Client: Which surface of the target does this binder cover? The target is a thioredoxin from an unclassified Agarivorans, and the design is an 81-residue minibinder.

Target sequence: MSESLIVICPSCNAGNRLPQSRIGEQAKCGKCSEALFKGEPIDTDEAGFARHIGGELLVIVDFWAPWCGPCKSMAPAYEQVGKQFAHQAQFLKVNTEEQQALAQRYQIRSIPTLMCFKSGKLLGQQAGALPAQAMQQWIEQFV

Starting binder: HNVLDGVRYRVRIRIIEQISSNVFILEVEIRALDGRRLTPRLMERYNERYERVARRYYGEPTPLEVKFSPNTLILIWRIRQ

The two are predicted to dock like this:
């Protein structure tokens, strides 16, 4: 039997155990039947954040704010890279105006800030807007 | 003289780094005065105002980063001259 891992559903937050061999397939959540690998960044709150970073897939987090010019300029690149890595990582967006406790917990004093998690562990972070190519290169160090 | 939405502020505009012969890092530091805090609305309006200033005097700036604290907003661009 192939090695398996826990993937958190982007739609309902349910845990899904999948064999590694199915990660490249169009797997669906066992609870809600939505696709597990949508390739779309997920707007999340504190509970969803905690749930997703505890999964076994790599999790990229964009801390941003609506008033932040470079955050808005980076959003298309974040979406593009999210689709590119849809089967390797989950992509979250944390609006720091709505999620002030998370922003304080991670001491967010510069935005945009990208963070990378796996199995609850922070693996790295990057302040400042990145174009798609640089963002891809930054993520690849963790995959 | 610098007032926005009833909040007095100070602004300082500087080139803080030269990347190459014609590429620089522009910093705009905005500090609210009189013990006032920056609200999300003020932060948005400062971004809009100083993006226009950067574009007028520095061509087509690329926004890089915003740093912030309760009374200070720092806007950072890459510019080409």
């Amino acid at each position: 039997m192939s090695e398996s891992l826990i993937v958190i559903c982007p739609s309902c937050n349910a845990g899904n155990r999948l064999p590694q061999s199915r990660i490249g397939e169009q797997a669906k959540c066992g609870k809600c039947s939505e696709a597990l690998f949508k390739g779309e960044p997920i707007d999340t709150d504190e509970a969803g954040f905690a749930r997703h970073i505890g999964g076994e897939l790599l999790v990229i987090v964009d801390f941003w704010a609506p008033w932040c010019g470079p955050c808005k300029s980076m959003a298309p690149a974040y979406e593009q890279v999210g689709k590119q890595f849809a089967h390797q990582a989950q992509f979250l967006k944390v609006n720091t105006e709505e999620q002030q406790a998370l922003a304080q917990r991670y001491q967010i004093r510069s935005i945009p800030t990208l963070m990378c998690f796996k199995s609850g562990k922070l693996l790295g972070q990057q302040a400042g807007a990145l174009p798609a190519q640089a963002m891809q290169q930054w993520i690849e160090q963790f995959v | 003289h610098n007032v926005l939405d009833g909040v007095r502020y100070r602004v300082r505009i500087r080139i803080i780094e030269q990347i190459s012969s014609n590429v620089f890092i522009l910093e705009v530091e905005i500090r609210a005065l009189d013990g006032r805090r920056l609200t999300p609305r003020l932060m948005e309006r400062y971004n809009e105002r100083y993006e226009r200033v950067a574009r007028r005097y520095y061509g087509e700036p690329t926004p890089l980063e915003v740093k912030f604290s309760p009374n200070t907003l720092i806007l950072i661009w890459r510019i080409r001259q």

Consultant: It covers the active-site region, from target W67 through C68 and G69 to P70, along with the nearby stretches I108 to I111 and G128 to A129. The binder's first helix lies against target W67. Its fourth strand runs along the target, forming backbone hydrogen bonds from binder L64, V66 and F68 to target A129, I111 and R109, respectively. All the structures here are models, and every verdict on binding is a prediction drawn from them, with nothing measured.

Client: The first step is P63I. Binder P63, in the fourth strand, rests against target P70. How does isoleucine compare?

Consultant: It underperforms the parent sequence in silico. Isoleucine still meets target P70, but the hydrogen bond from binder N47 to the target G69 backbone disappears. Proline's compact, rigid ring may suit this spot better than a branched side chain.

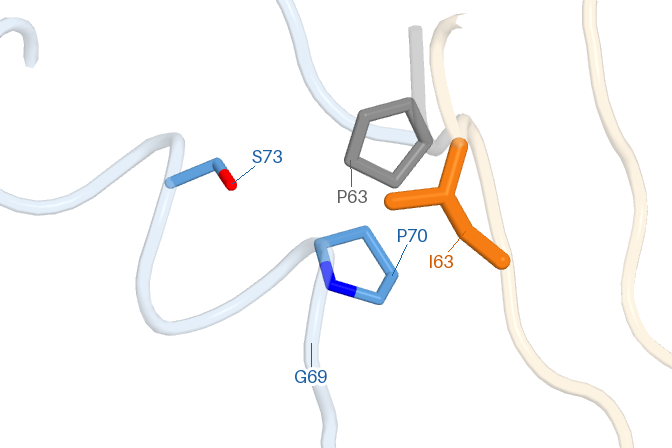
P63I beside target G69, P70 and S73, with the old side chain in gray, the new one in orange and target residues in blue. The close-ups each come from a single predicted structure, whose polar contacts are dashed; the text goes by what most predictions agree on, which may be fewer bonds.

Client: What about M43Q? Binder M43 reaches from the first helix to lie against target W67.

Consultant: That swap is predicted to be deleterious. Glutamine stays against target W67 and adds a hydrogen bond to it, while binder N47 loses its bond to target G69. The new bond probably fails to repay the cost of putting a polar amide where methionine covers the ring.

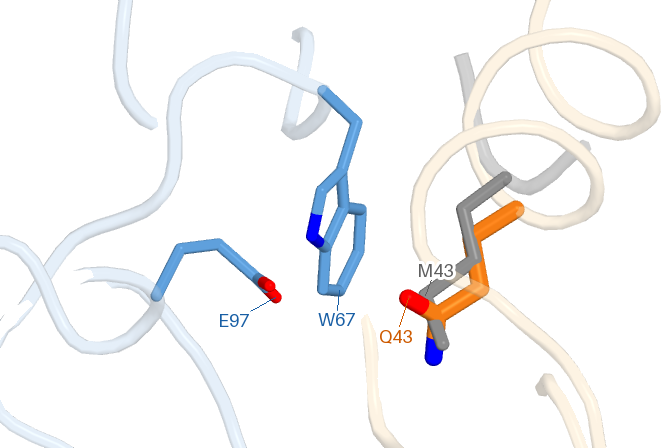
M43Q with target W67 and E97.

Client: Next is F68W. Binder F68, in the fourth strand, touches target W67, I108, R109, S110 and I111, and its backbone bonds to R109.

Consultant: Tryptophan underperforms in silico. It keeps all those partners, but elsewhere binder V66 leaves target C68, binder L73 leaves target W67, and binder N47 lets go of target G69. The larger ring seems to fit only by displacing its neighbors.

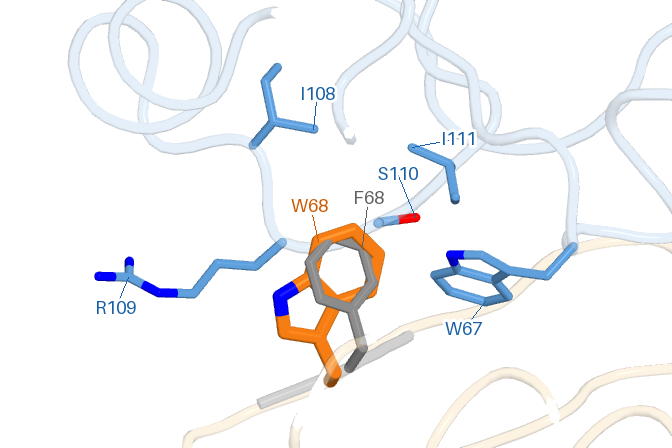
F68W among target W67, I108, R109, S110 and I111.

Client: Binder L73, in the fifth strand, also leans on target W67. What does L73Y do?

Consultant: It is predicted to be neutral, so the parent sequence stays. Tyrosine keeps the contact. Binder P40 shifts from target E97 to W67, and binder V66 gains side-chain contact with target I111. The bond from binder N47 to target G69 goes here too, so losing it does not always bring a penalty.

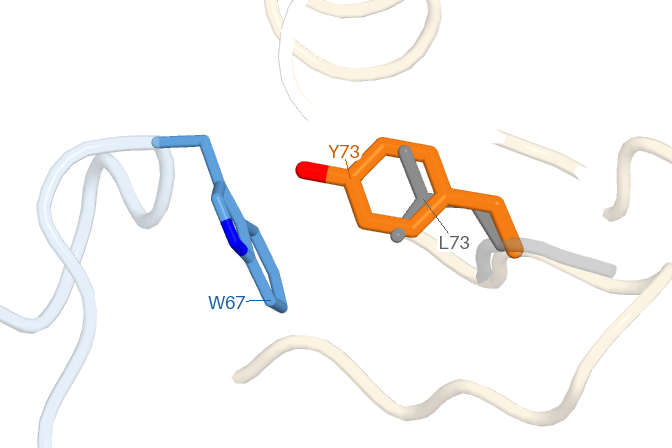
L73Y next to target W67.

Client: And E44G? Binder E44 is another first-helix residue lying against target W67.

Consultant: In silico the two are about level, and the swap is not kept. Glycine only grazes target W67, which suggests that the glutamate side chain adds little on balance.

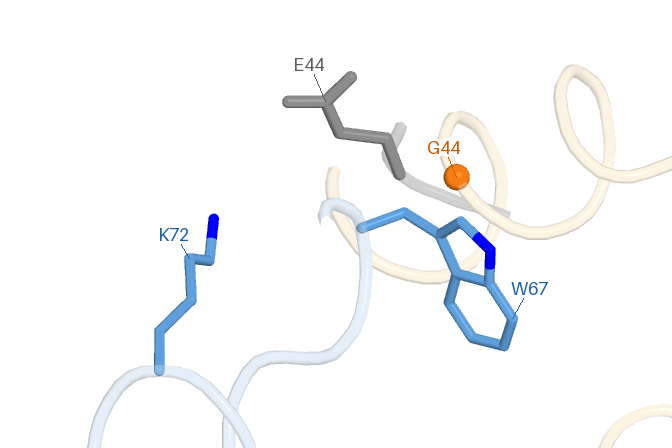
E44G with target W67 and K72.

Client: Back at binder P63, the neighbor of target P70, how does P63R fare?

Consultant: It underperforms by a wide margin in silico. Arginine touches target G69 and P70 and hydrogen-bonds to the G69 backbone. Meanwhile binder N47 loses its bond to that same glycine, and binder F68 loses contact with target S110. Arginine may be competing with the asparagine, and since isoleucine also falls short, proline's shape probably matters here.

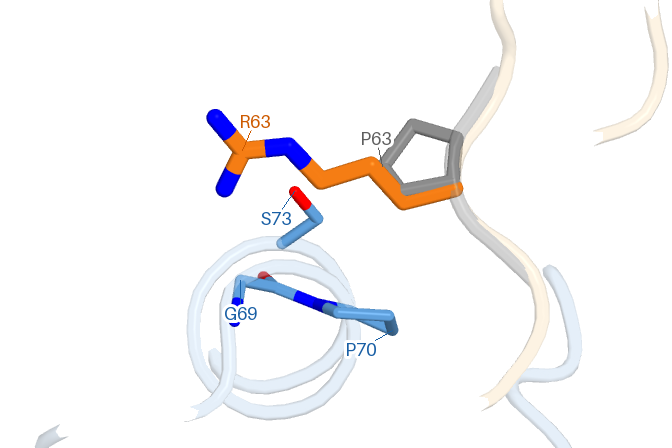
P63R near target G69, P70 and S73.

Client: Binder K67, in the fourth strand, only brushes target R109 and S110. What comes of K67Y?

Consultant: The prediction is neutral, and lysine stays. Tyrosine settles against target S110, but extra contact with a small polar residue apparently offers little.

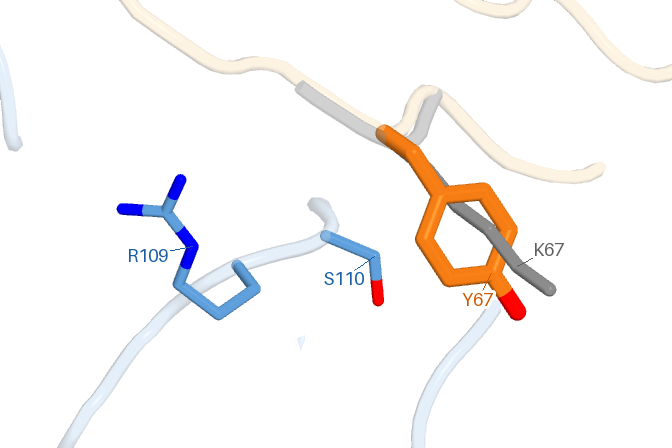
K67Y alongside target R109 and S110.

Client: Then there is P40A, in the first helix, where binder P40 touches target E97.

Consultant: It makes no real difference in silico and is not carried forward. Alanine touches target E97 as well, so this contact does not seem to need the proline ring.

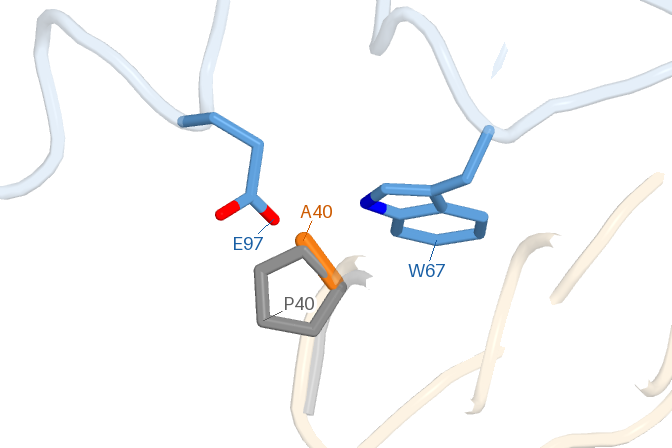
P40A with target W67 and E97.

Client: What about E65P? Binder E65, in the fourth strand, hydrogen-bonds to target S110 and lies against S110 and G128.

Consultant: That is predicted to be strongly deleterious. Proline touches target A127 and G128 but gives up S110. The backbone bond between binder L64 and target A129 breaks, binder V66 leaves target C68, and binder N47 loses target G69. Proline has no backbone NH and restricts the chain's angles, so it likely distorts the strand as well as removing a polar side chain.

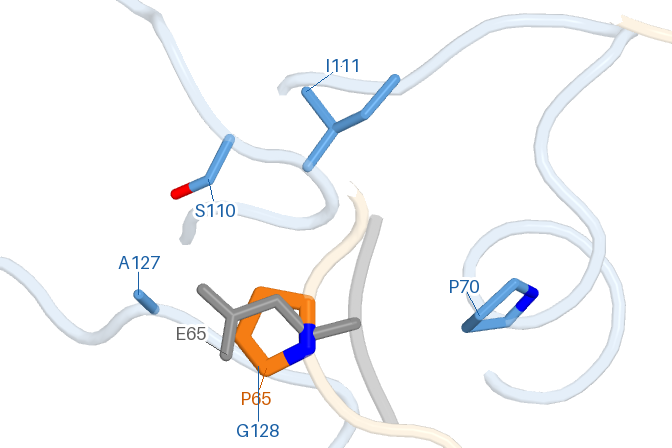
E65P with target P70, S110, I111, A127 and G128.

Client: Next door, binder L64 meets the target through that backbone bond to A129. How does L64F do?

Consultant: Phenylalanine underperforms in silico. The backbone bond survives and the residue gains contact with target G128, but binder V66 parts from target C68 and binder N47 from target G69. The added bulk may shift how the binder sits on the active-site region.

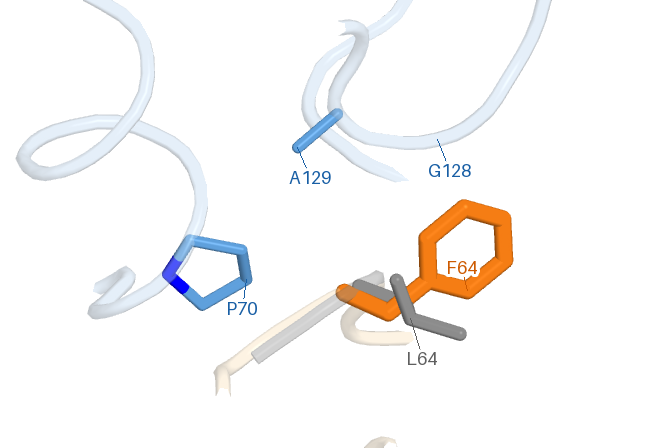
L64F near target P70, G128 and A129.

Client: Now W77F. Binder W77 is in the fifth strand and has no lasting contact with the target.

Consultant: This swap is predicted to be beneficial, and it joins the parent sequence. Phenylalanine makes no lasting contact either, so the contacts do not explain the gain. A smaller aromatic ring might sit better within the binder's own fold, but that is conjecture.

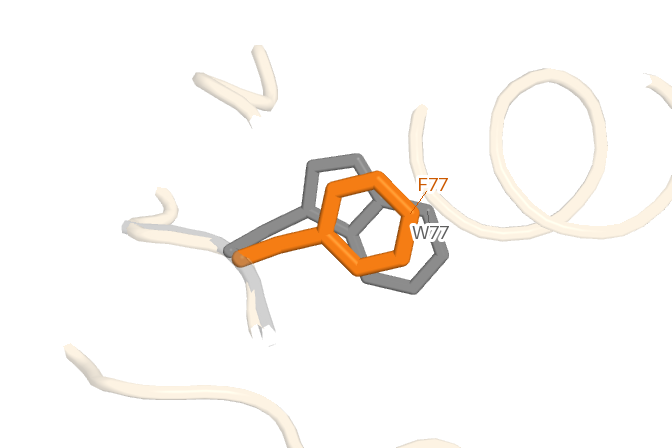
W77F, with no target residue close enough to be drawn.

Client: In this new parent sequence, binder E44 lies against target W67 and also forms a salt bridge with target K72. What happens with E44P?

Consultant: It underperforms heavily in silico. Proline still touches target W67, but the salt bridge is gone, binder L73 leaves target W67, and binder N47 loses target G69. Glycine is tolerated here in the earlier parent sequence, so the missing charge is unlikely to be the whole reason. More probably, proline disrupts the helix.

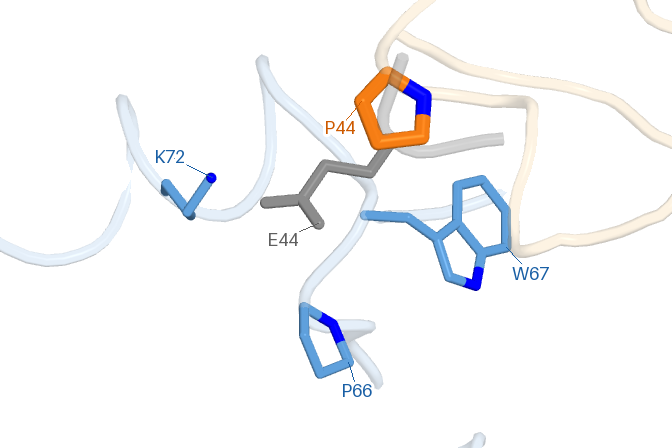
E44P with target P66, W67 and K72.

Client: Binder N47, in the same helix, hydrogen-bonds to the backbone of target W67 and G69. What is the verdict on N47Q?

Consultant: Glutamine outperforms asparagine in silico, so the parent sequence now carries W77F+N47Q. The bonds to target W67 and G69 remain. Binder K67 comes to rest on target S110, while binder P40 leaves target E97 and binder L73 leaves target W67. The longer side chain may bring its amide to the backbone with less strain, and glutamine generally suits a helix better.

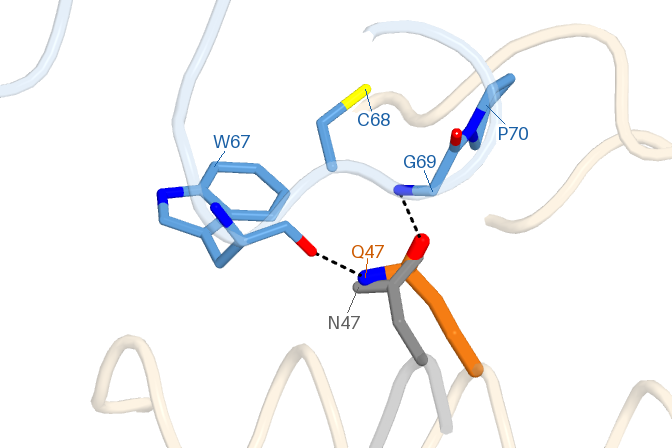
N47Q beside target W67, C68, G69 and P70.

Client: What about E65Q? Binder E65 now touches target S110, A127 and G128, still hydrogen-bonding to S110.

Consultant: It is predicted to be neutral, and glutamate stays. Glutamine keeps the hydrogen bond to target S110 and the contact with G128, though it no longer rests on S110 or A127. The negative charge appears dispensable.

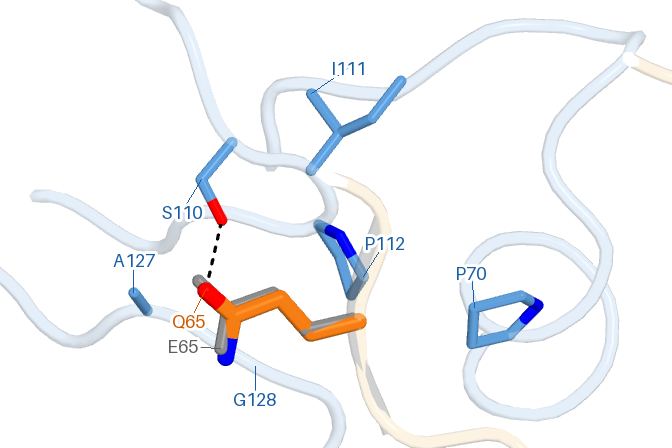
E65Q with target P70, S110, I111, P112, A127 and G128.

Client: And T72I? Binder T72, in the fifth strand, makes no consistent contact with the target.

Consultant: The result in silico is essentially unchanged, so threonine remains. Isoleucine also stays clear of the target, and both are beta-branched residues that suit a strand.

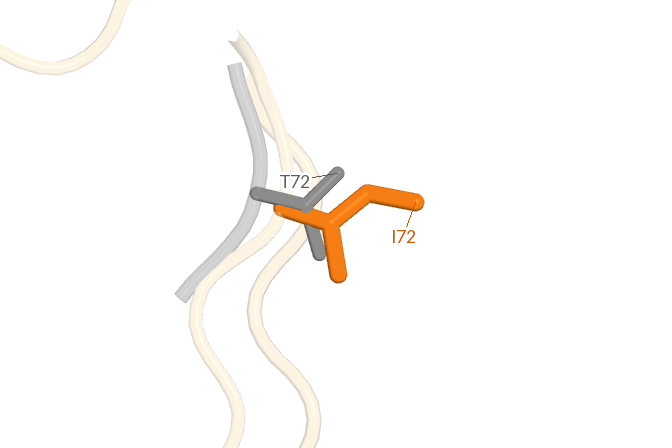
T72I, with no target residue near enough to be shown.

Client: How does Q47D compare, given that binder Q47 bonds to the backbone of target W67 and G69?

Consultant: Aspartate is predicted to be deleterious. It keeps the bond to target G69 and loses the one to W67, although binder L73 returns to that tryptophan. An amide can both donate and accept hydrogen bonds, whereas a charged carboxylate only accepts, which probably leaves it a poorer match for this backbone.

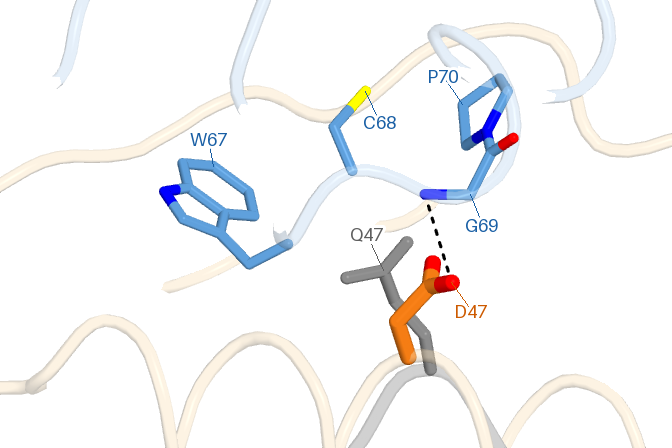
Q47D beside target W67, C68, G69 and P70.

Client: Then F68E. Binder F68 currently touches target W67, R109, S110 and I111, with its backbone bonded to R109.

Consultant: Glutamate underperforms in silico. Of those contacts it keeps only target W67, the backbone bond is lost, and binder E65 no longer rests on target S110. The new carboxylate also sits close to target E97. Like-charge repulsion and the loss of a nonpolar ring probably both contribute.

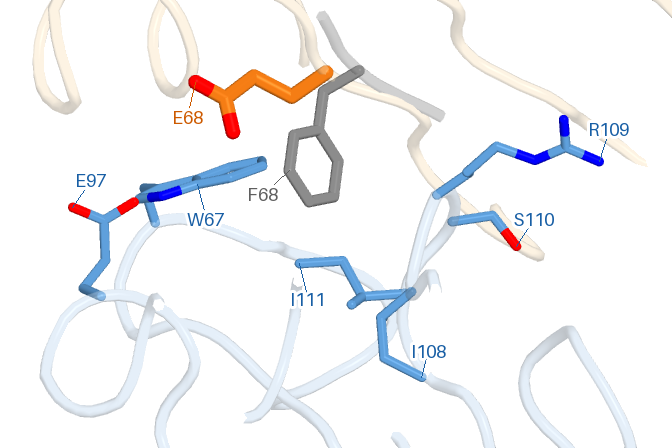
F68E with target W67, E97, I108, R109, S110 and I111.

Client: What does Q47T do to the bonds between binder Q47 and the backbone of target W67 and G69?

Consultant: The swap is predicted to be severely deleterious. Threonine bonds to target W67 only, and renewed contacts of binder P40 with target E97 and binder L73 with target W67 do not compensate. Its short hydroxyl side chain seems unable to bridge the backbone as either amide does, and its branching is unfavorable in a helix.

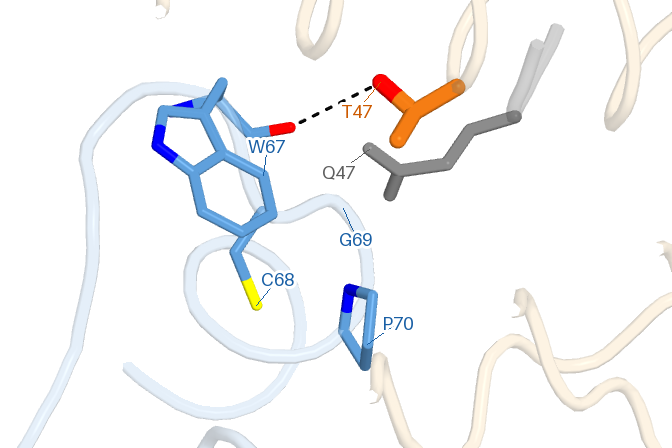
Q47T beside target W67, C68, G69 and P70.

Client: Which design comes out best overall?

Consultant: The one carrying W77F+N47Q. It far outperforms the starting binder in silico, and its interface is modelled with confidence.

Final binder: HNVLDGVRYRVRIRIIEQISSNVFILEVEIRALDGRRLTPRLMERYQERYERVARRYYGEPTPLEVKFSPNTLILIFRIRQ

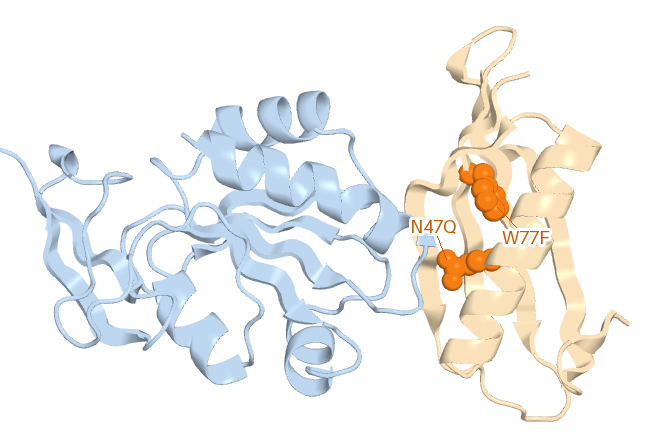
The whole final complex, with the target in pale blue, the binder in pale orange and the side chains that differ from the start as orange spheres.

Client: So what does this target want from a binder?

Consultant: The predictions favor a helix and a strand that together enclose target W67. In the helix, binder position 43 does better with nonpolar methionine than with glutamine. Position 47 needs an amide that bonds to the backbone of target W67 and G69, preferably glutamine.

In the strand, the predictions favor intact backbone bonds from binder 64, 66 and 68 to target A129, I111 and R109. They prefer proline at binder 63 against target P70, leucine over phenylalanine at 64, glutamate or glutamine at 65 to bond with target S110, and phenylalanine at 68. Binder V66 lies against target W67 and P70, though no swap tests it. Binder 40, 67, 72 and 73 tolerate the swaps tried, and away from the interface phenylalanine is favored over tryptophan at 77.

The predictions argue against proline at binder 44 or 65, extra bulk at 63, 64 or 68, aspartate or threonine at 47, and a negative charge at 68, close to target E97.